Student: Which surface of the target, coatomer subunit zeta, does this 64-residue minibinder cover?

The target sequence is MDFDTDPTSLYSVKGIVILDQDGNRIIAKYFDKSVFGSVKEQKAFEKNLFSKTSRNSTSDIVLLDGVTCLYRSNVDLHFYVLGSSRENELILEALLTCLYDAISTVLRKQVEKKTLIDAMDTAMLIIDEICDEGIILETDSQAVVQRCNLKGDDISFSDQTFSQVGQTFIGAAREQLKWSLLK

The starting binder is SLTEELIEQAEEFVDFANQILKETDDDDVKERVEKTVREVAIFLLRDAPTPRLRRRLRRIFKQR

Backbone model:
Amino acid sequence: MDFDTDPTSLYSVKGIVILDQDGNRIIAKYFDKSVFGSVKEQKAFEKNLFSKTSRNSTSDIVLLDGVTCLYRSNVDLHFYVLGSSRENELILEALLTCLYDAISTVLRKQVEKKTLIDAMDTAMLIIDEICDEGIILETDSQAVVQRCNLKGDDISFSDQTFSQVGQTFIGAAREQLKWSLLK
Amino acid sequence: SLTEELIEQAEEFVDFANQILKETDDDDVKERVEKTVREVAIFLLRDAPTPRLRRRLRRIFKQR
Repeated sequence: MDFDTDPTSLYSVKGIVILDQDGNRIIAKYFDKSVFGSVKEQKAFEKNLFSKTSRNSTSDIVLLDGVTCLYRSNVDLHFYVLGSSRENELILEALLTCLYDAISTVLRKQVEKKTLIDAMDTAMLIIDEICDEGIILETDSQAVVQRCNLKGDDISFSDQTFSQVGQTFIGAAREQLKWSLLK
Repeated sequence: SLTEELIEQAEEFVDFANQILKETDDDDVKERVEKTVREVAIFLLRDAPTPRLRRRLRRIFKQR
């Protein structure tokens, strides 16, 4: 994955947010620091977002402050995907559907605040597998769940093999940094 | 374990790179250091086999 050389930029996602029934943050990841650079700006946006979306539809699309917001709600949770006002809404909808379906699967269809908090570690892994730095990585919820549902006592042999190679790579890179100091 | 050793070495690598960036005024040195850090991050994040390991590594390299 090349994060810094794509001239056509795939930063279609500005954020992923999950709020509770009172509009309080449960999970928030913002990927556009020019719009959401401070916690104060993020919290103000979340308040406005909740006030505009909490009362009528269980799913809809709204435009707030130039940000396209797709959302889906269940019981005491509100799931939001945020994108540019010029982004393809079908892509944002696929992301929201993948996120919701993956979370629903892990929570055994009990998509509620208490259940989500009990599975917070897995929920965070799901979000990271779906979207990284505003780039959508996966929209197949079953694939995401399979990759994220491993337990911590599953010390993978492939992780150990990778780790040995990774340490060698870091060692070479550290030597390269040392040589940069000699100039 | 080997995985914990990798995480520790990645943390130390990033700390070392950040120290260089803080101490130098040379734009060519800064560019080489940033390129080297980016190459390490790409290698580790692209090839890490599990989401748990990828998340740990991503946290380390996002502190820039």

Tutor: Its first two helices cover the largely hydrophobic face of a helical stretch near the target's C-terminus, while its third meets an acidic patch. All structures and binding outcomes here are predictions, untested by experiment.

Student: In binder helix 3, R55 touches target M124 and L125 and forms a salt bridge with target D128. What does R55K do?

Tutor: It ranks about level with the starting design, which stays. Lysine keeps the charge but makes no lasting contact, so the arginine's interactions seem to add little.

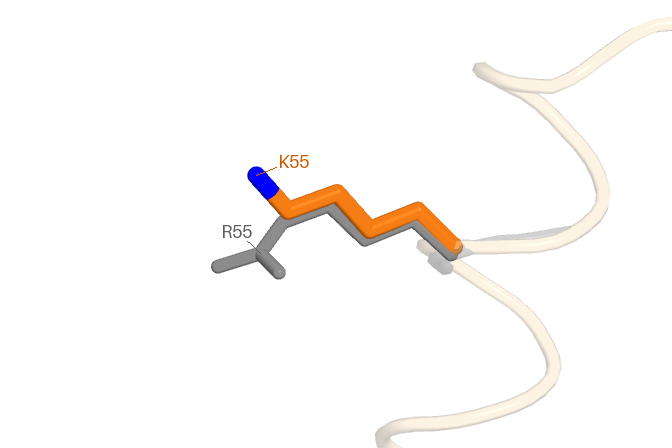
R55K is overlaid on the old binder with the old side chain gray and the new orange; target residues, blue in the close-ups, are too distant to appear here. Here and below, any dashes link polar atoms that lie close in one sampled model; the discussion ignores those that don't recur across predictions.

Student: In binder helix 2, R32 only grazes target S180 and K183. How does R32N fare?

Tutor: Predicted affinity is essentially unchanged, and the variant is set aside. Asparagine hydrogen-bonds to target S180, but that may merely replace a bond to water.

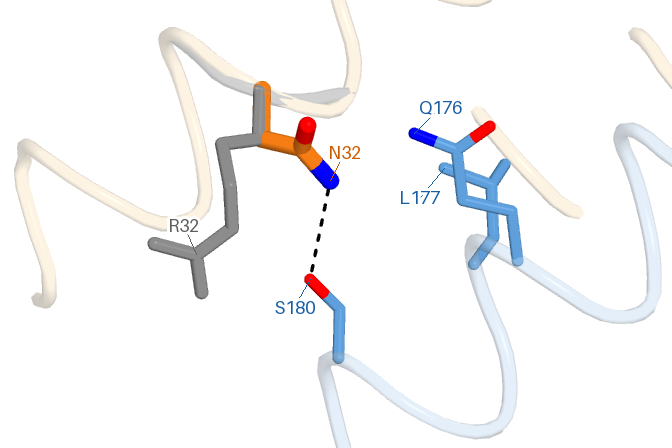
R32N is shown in overlay with target Q176, L177 and S180.

Student: What about R55N, which removes the charge facing target D128 altogether?

Tutor: It ranks about the same and is not kept. The position loses its contacts and the pose shifts, bringing binder R46 against target L137 and taking binder P51 off target E129. Again, the salt bridge looks dispensable.

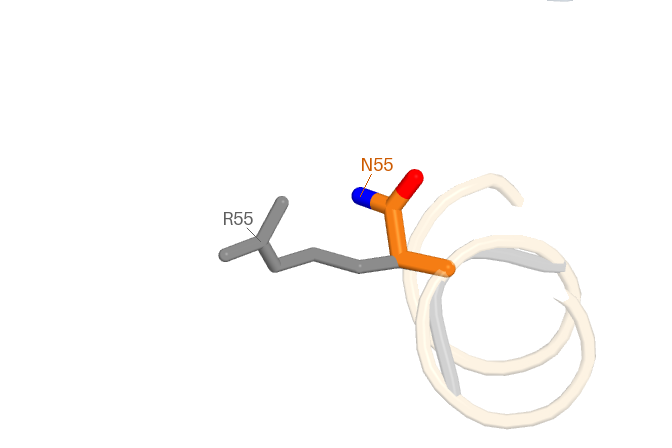
R55N is shown in overlay, with no target residue near enough to draw.

Student: And R32E, reversing the charge beside target S180 and K183?

Tutor: It is computed to be neutral, so the starting design stands. Glutamate hydrogen-bonds to target Q176. This position apparently accepts positive, neutral and negative polar side chains alike.

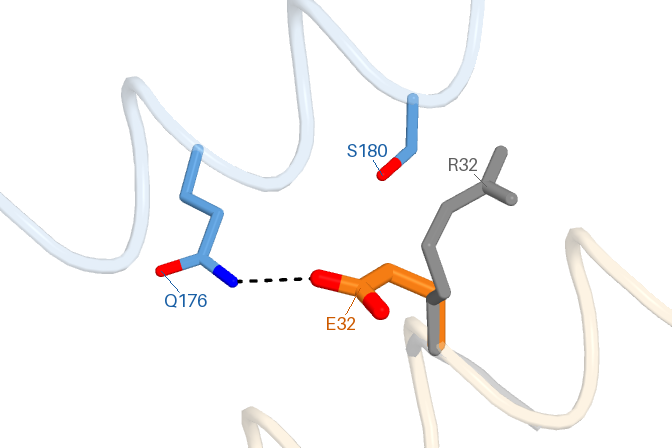
R32E is shown in overlay with target Q176 and S180.

Student: In binder helix 1, E12 brushes target R174. What happens with E12K?

Tutor: The ranking hardly moves, and the replacement is dropped. Lysine also just brushes that arginine, perhaps too loosely for charge to matter. The pose shifts, and binder R54 loses its salt bridge to target E129 without evident net cost.

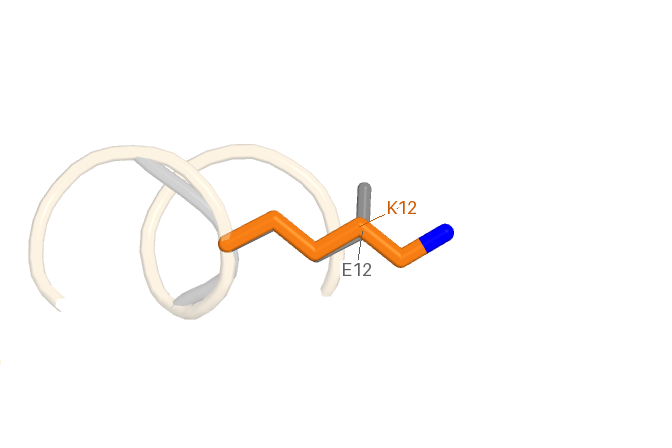
E12K is shown in overlay, with no target residue in drawing range.

Student: Consider Q9I+I20F+R46Y+P49N. Binder Q9 hydrogen-bonds to target Q167, binder I20 touches target L177 and L181, and binder R46 has no regular partner. The binder's loop residue P49 rests on target S158, D159 and F162.

Tutor: This variant ranks far worse and is discarded. It cannot be placed reliably on the target. Losing the proline's rigidity or crowding the interface with phenylalanine could be responsible, but no replacement can be singled out.

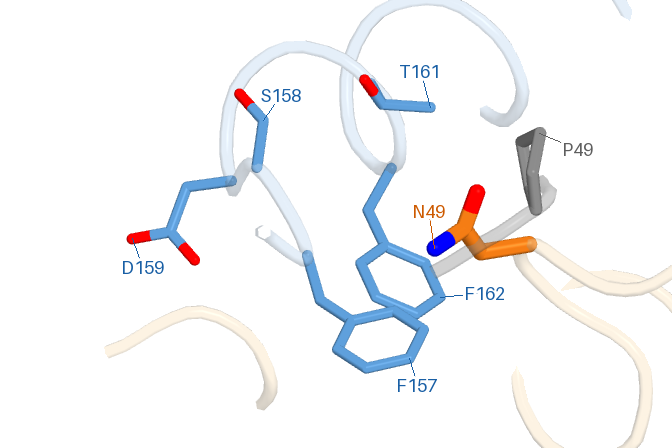
P49N is shown with target F157, S158, D159, T161 and F162.

Student: Binder D47, at the end of helix 2, lies against target F162. What does D47N give?

Tutor: Predicted affinity increases, making this the best design so far. Asparagine touches target F157 as well as F162, and a neutral amide probably suits these aromatic rings better than a carboxylate that needs water. The pose also shifts: binder A41 reaches target L10, and binder R46 bonds to the backbone of target L137 and pairs with target E138, while binder T50 leaves target D159.

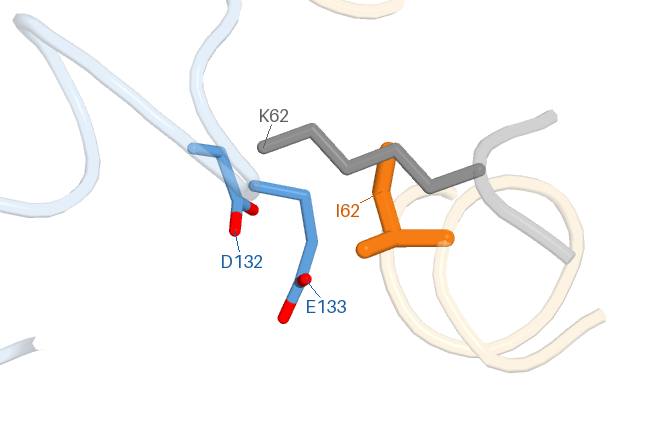
K62I is shown with target D132 and E133.

Student: Separately, take K62I, which comes just before D47N and is made on the starting design. There, binder K62 in helix 3 sits near the like charge of target K29.

Tutor: It ranks about the same as the start and is not carried forward. Isoleucine touches target E133, and binder P51 meets target L125. Any repulsion removed is probably weak. The comparisons now continue from the design carrying D47N.

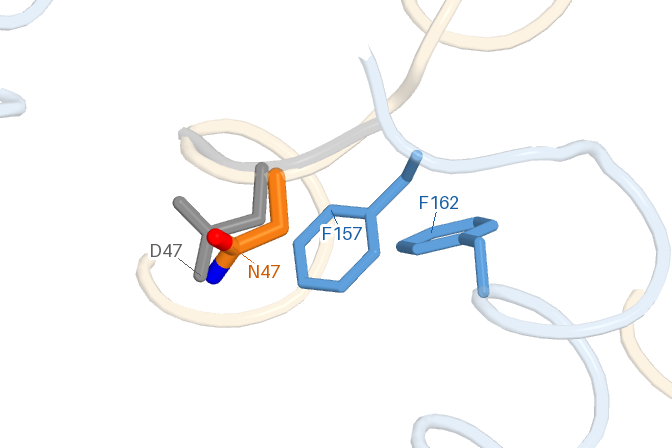
D47N is shown in overlay with target F157 and F162.

Student: In that design, binder L2 begins helix 1 against target Q160 and Q164. What about L2P?

Tutor: By the model, it is about as likely to bind, and it is not adopted. Proline keeps the contact with target Q160, and its backbone hydrogen-bonds to target S163. A helix's first turn often accommodates proline, which may explain the tolerance.

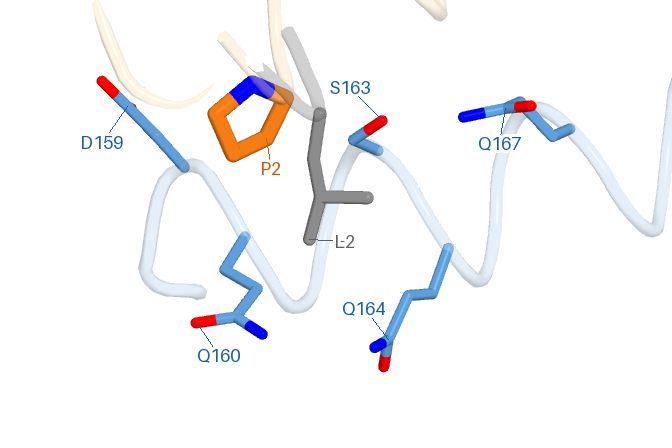
L2P is shown with target D159, Q160, S163, Q164 and Q167.

Student: Binder R38, in helix 2, hydrogen-bonds to the backbone of target T8 and leans on target L10. How does R38H do?

Tutor: It is computed to be unfavorable, so arginine stays. Histidine still touches target L10, but the hydrogen bond goes, as does binder A41's contact with that leucine. The shorter side chain probably cannot reach the target backbone in this pose.

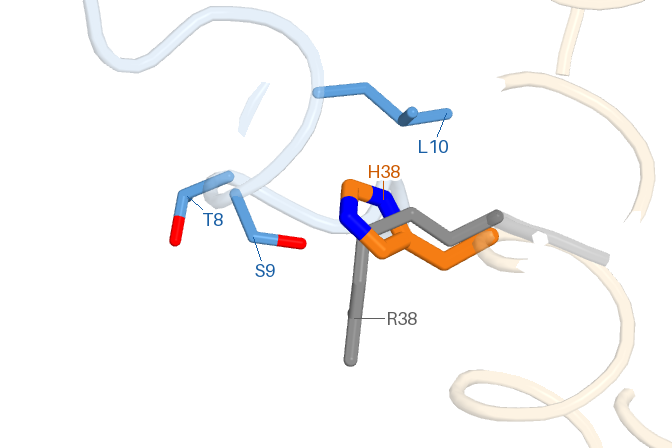
R38H is shown with target T8, S9 and L10.

Student: Binder F61, in helix 3, only skims target F3, L10 and Y11. What follows from F61A?

Tutor: Predicted affinity decreases, and the variant is dropped. Alanine makes no lasting target contact, but such faint losses hardly explain the result. The ring may help support the binder's own fold.

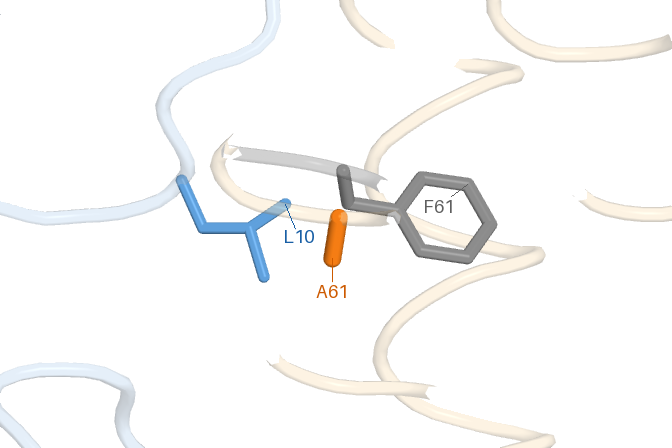
F61A is shown with target L10.

Student: Binder L44, in helix 2, sits against target F162 and I170. And L44K?

Tutor: It is far less likely to bind, by the model, and is rejected. No dependable bound arrangement emerges. Burying a charge against this hydrophobic face is probably too costly.

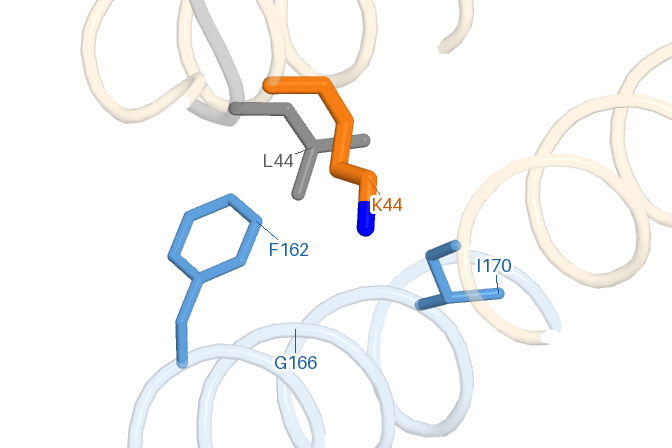
L44K is shown with target F162, G166 and I170.

Student: Take E5H+N18W+I20M+K62L. In helix 1, binder E5 grazes target Q167, binder N18 touches target M1 and bonds to its backbone, and binder I20 meets target L177 and L181. Binder K62 now rests on target Y11.

Tutor: The combination ranks worse and is not kept. Histidine and methionine preserve the old contacts, tryptophan loses target M1, and leucine moves to target E133 and I135. Binder R46 also loses its bonds to target L137 and E138, although binder T50 regains target D159. The losses may explain the decline, but their cause is not isolated.

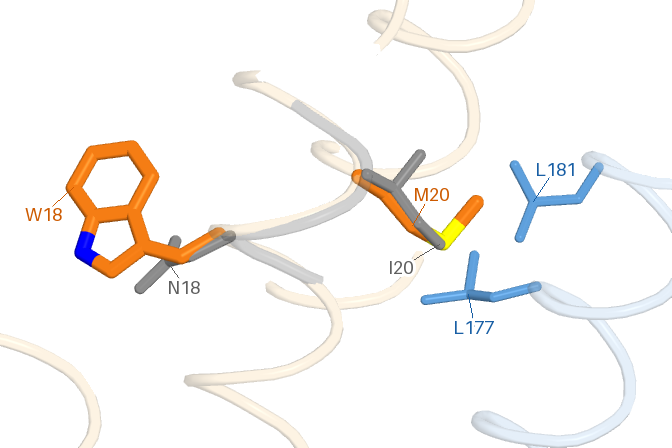
I20M and N18W are shown in overlay with target L177 and L181.

Student: What about L21I+V37F+E39R+R58W? Binder L21 touches target M1, binder V37 touches target M1 and F3, and binder E39 brushes target F169. Binder R58 pairs with target D132 and lies along target E133 and I135.

Tutor: Predicted affinity decreases sharply, and the best design so far is unchanged. The pose is too uncertain to read contacts from. Added bulk or the lost salt bridge could contribute, but the effects cannot be separated.

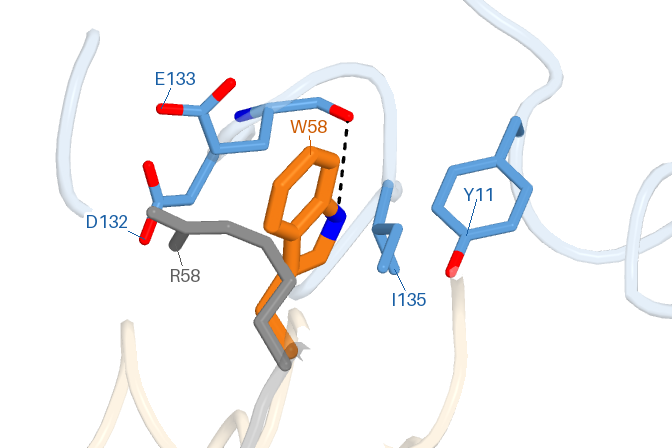
R58W is shown with target Y11, D132, E133 and I135.

Student: Binder A41, in helix 2, touches target L10. What does A41L do?

Tutor: It ranks far better and becomes the best design so far. Leucine meets the same target residue, probably filling hydrophobic space that alanine leaves open. Binder L45 and R46 also settle against target L137, while binder L44 loses contact with target I170.

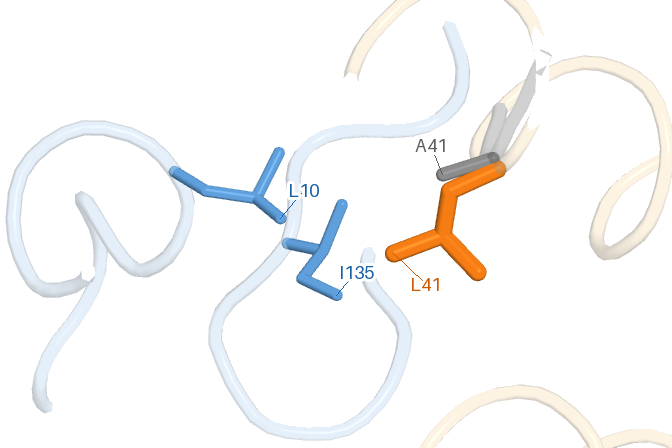
A41L is shown with target L10 and I135.

Student: Here binder R32 lightly touches target L177, S180 and K183. How does R32N fare in this setting?

Tutor: It is again computed to be neutral and is left out. Asparagine hydrogen-bonds to target Q176 and S180, and binder T36 also bonds to target Q176. Extra polar contacts here seem to bring little.

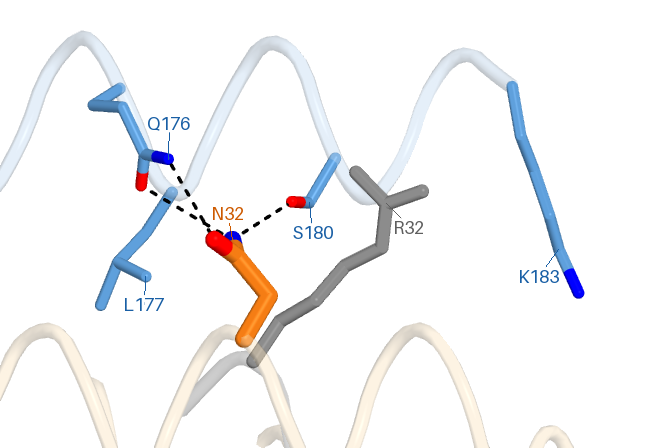
R32N is shown with target Q176, L177, S180 and K183.

Student: And L2P+T36I+R38H+K62R? Binder L2 touches target Q160 and bonds through its backbone to target S163. Binder T36, in helix 2, meets target A173 and L177, binder R38 rests on target L10, and binder K62 grazes target Y11.

Tutor: Together they are computed to be favorable, and all are kept. Proline and histidine retain the old contacts, isoleucine adds target Q176, and arginine hydrogen-bonds to target Y11. Isoleucine plausibly suits its nonpolar neighbors, but no single replacement can take the credit. R38H, unfavorable earlier, may cost less because the bond to target T8 is already absent.

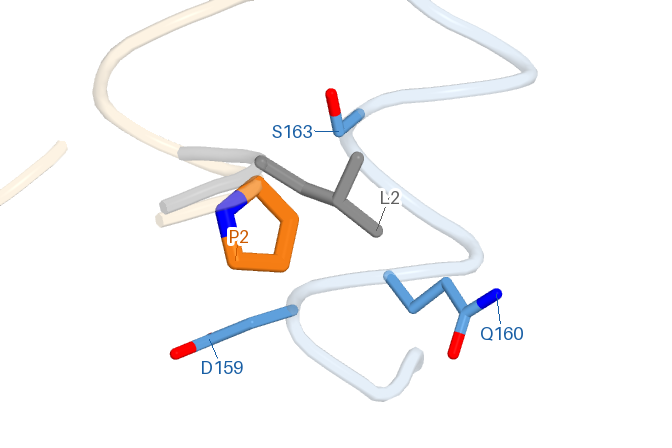
L2P is shown with target D159, Q160 and S163.

Student: Which design is best overall?

Tutor: The one carrying L2P+T36I+R38H+A41L+D47N+K62R, which ranks far better than the start and has a confidently predicted interface.

Its sequence is SPTEELIEQAEEFVDFANQILKETDDDDVKERVEKIVHEVLIFLLRNAPTPRLRRRLRRIFRQR

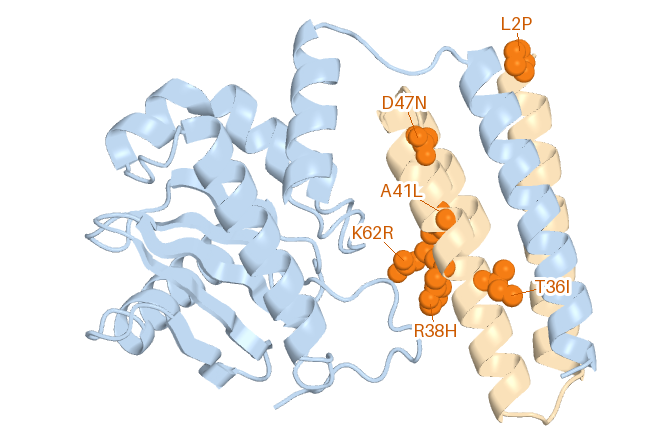
The final complex shows the target in pale blue and the binder in pale orange, with side chains changed from the start as orange spheres.

Student: What does this target want from a binder?

Tutor: The predictions favor hydrophobic coverage of the target's helical face from F162 to L181, supplied by binder L6, F13, F16, I20, V33, I36, V40, F43 and L44. The clearest gains come from leucine at binder position 41, against target L10, and neutral asparagine at binder position 47, beside target F157 and F162. Binder R46, R54 and R58 supply positive partners for target E138, E129 and D132, though none is varied alone.

Binder positions 32 and 55 tolerate the polar replacements tried, without predicted benefit. The predictions argue against lysine at binder position 44, trimming binder F61 to alanine, and shortening binder R38 while it bonds to the target backbone.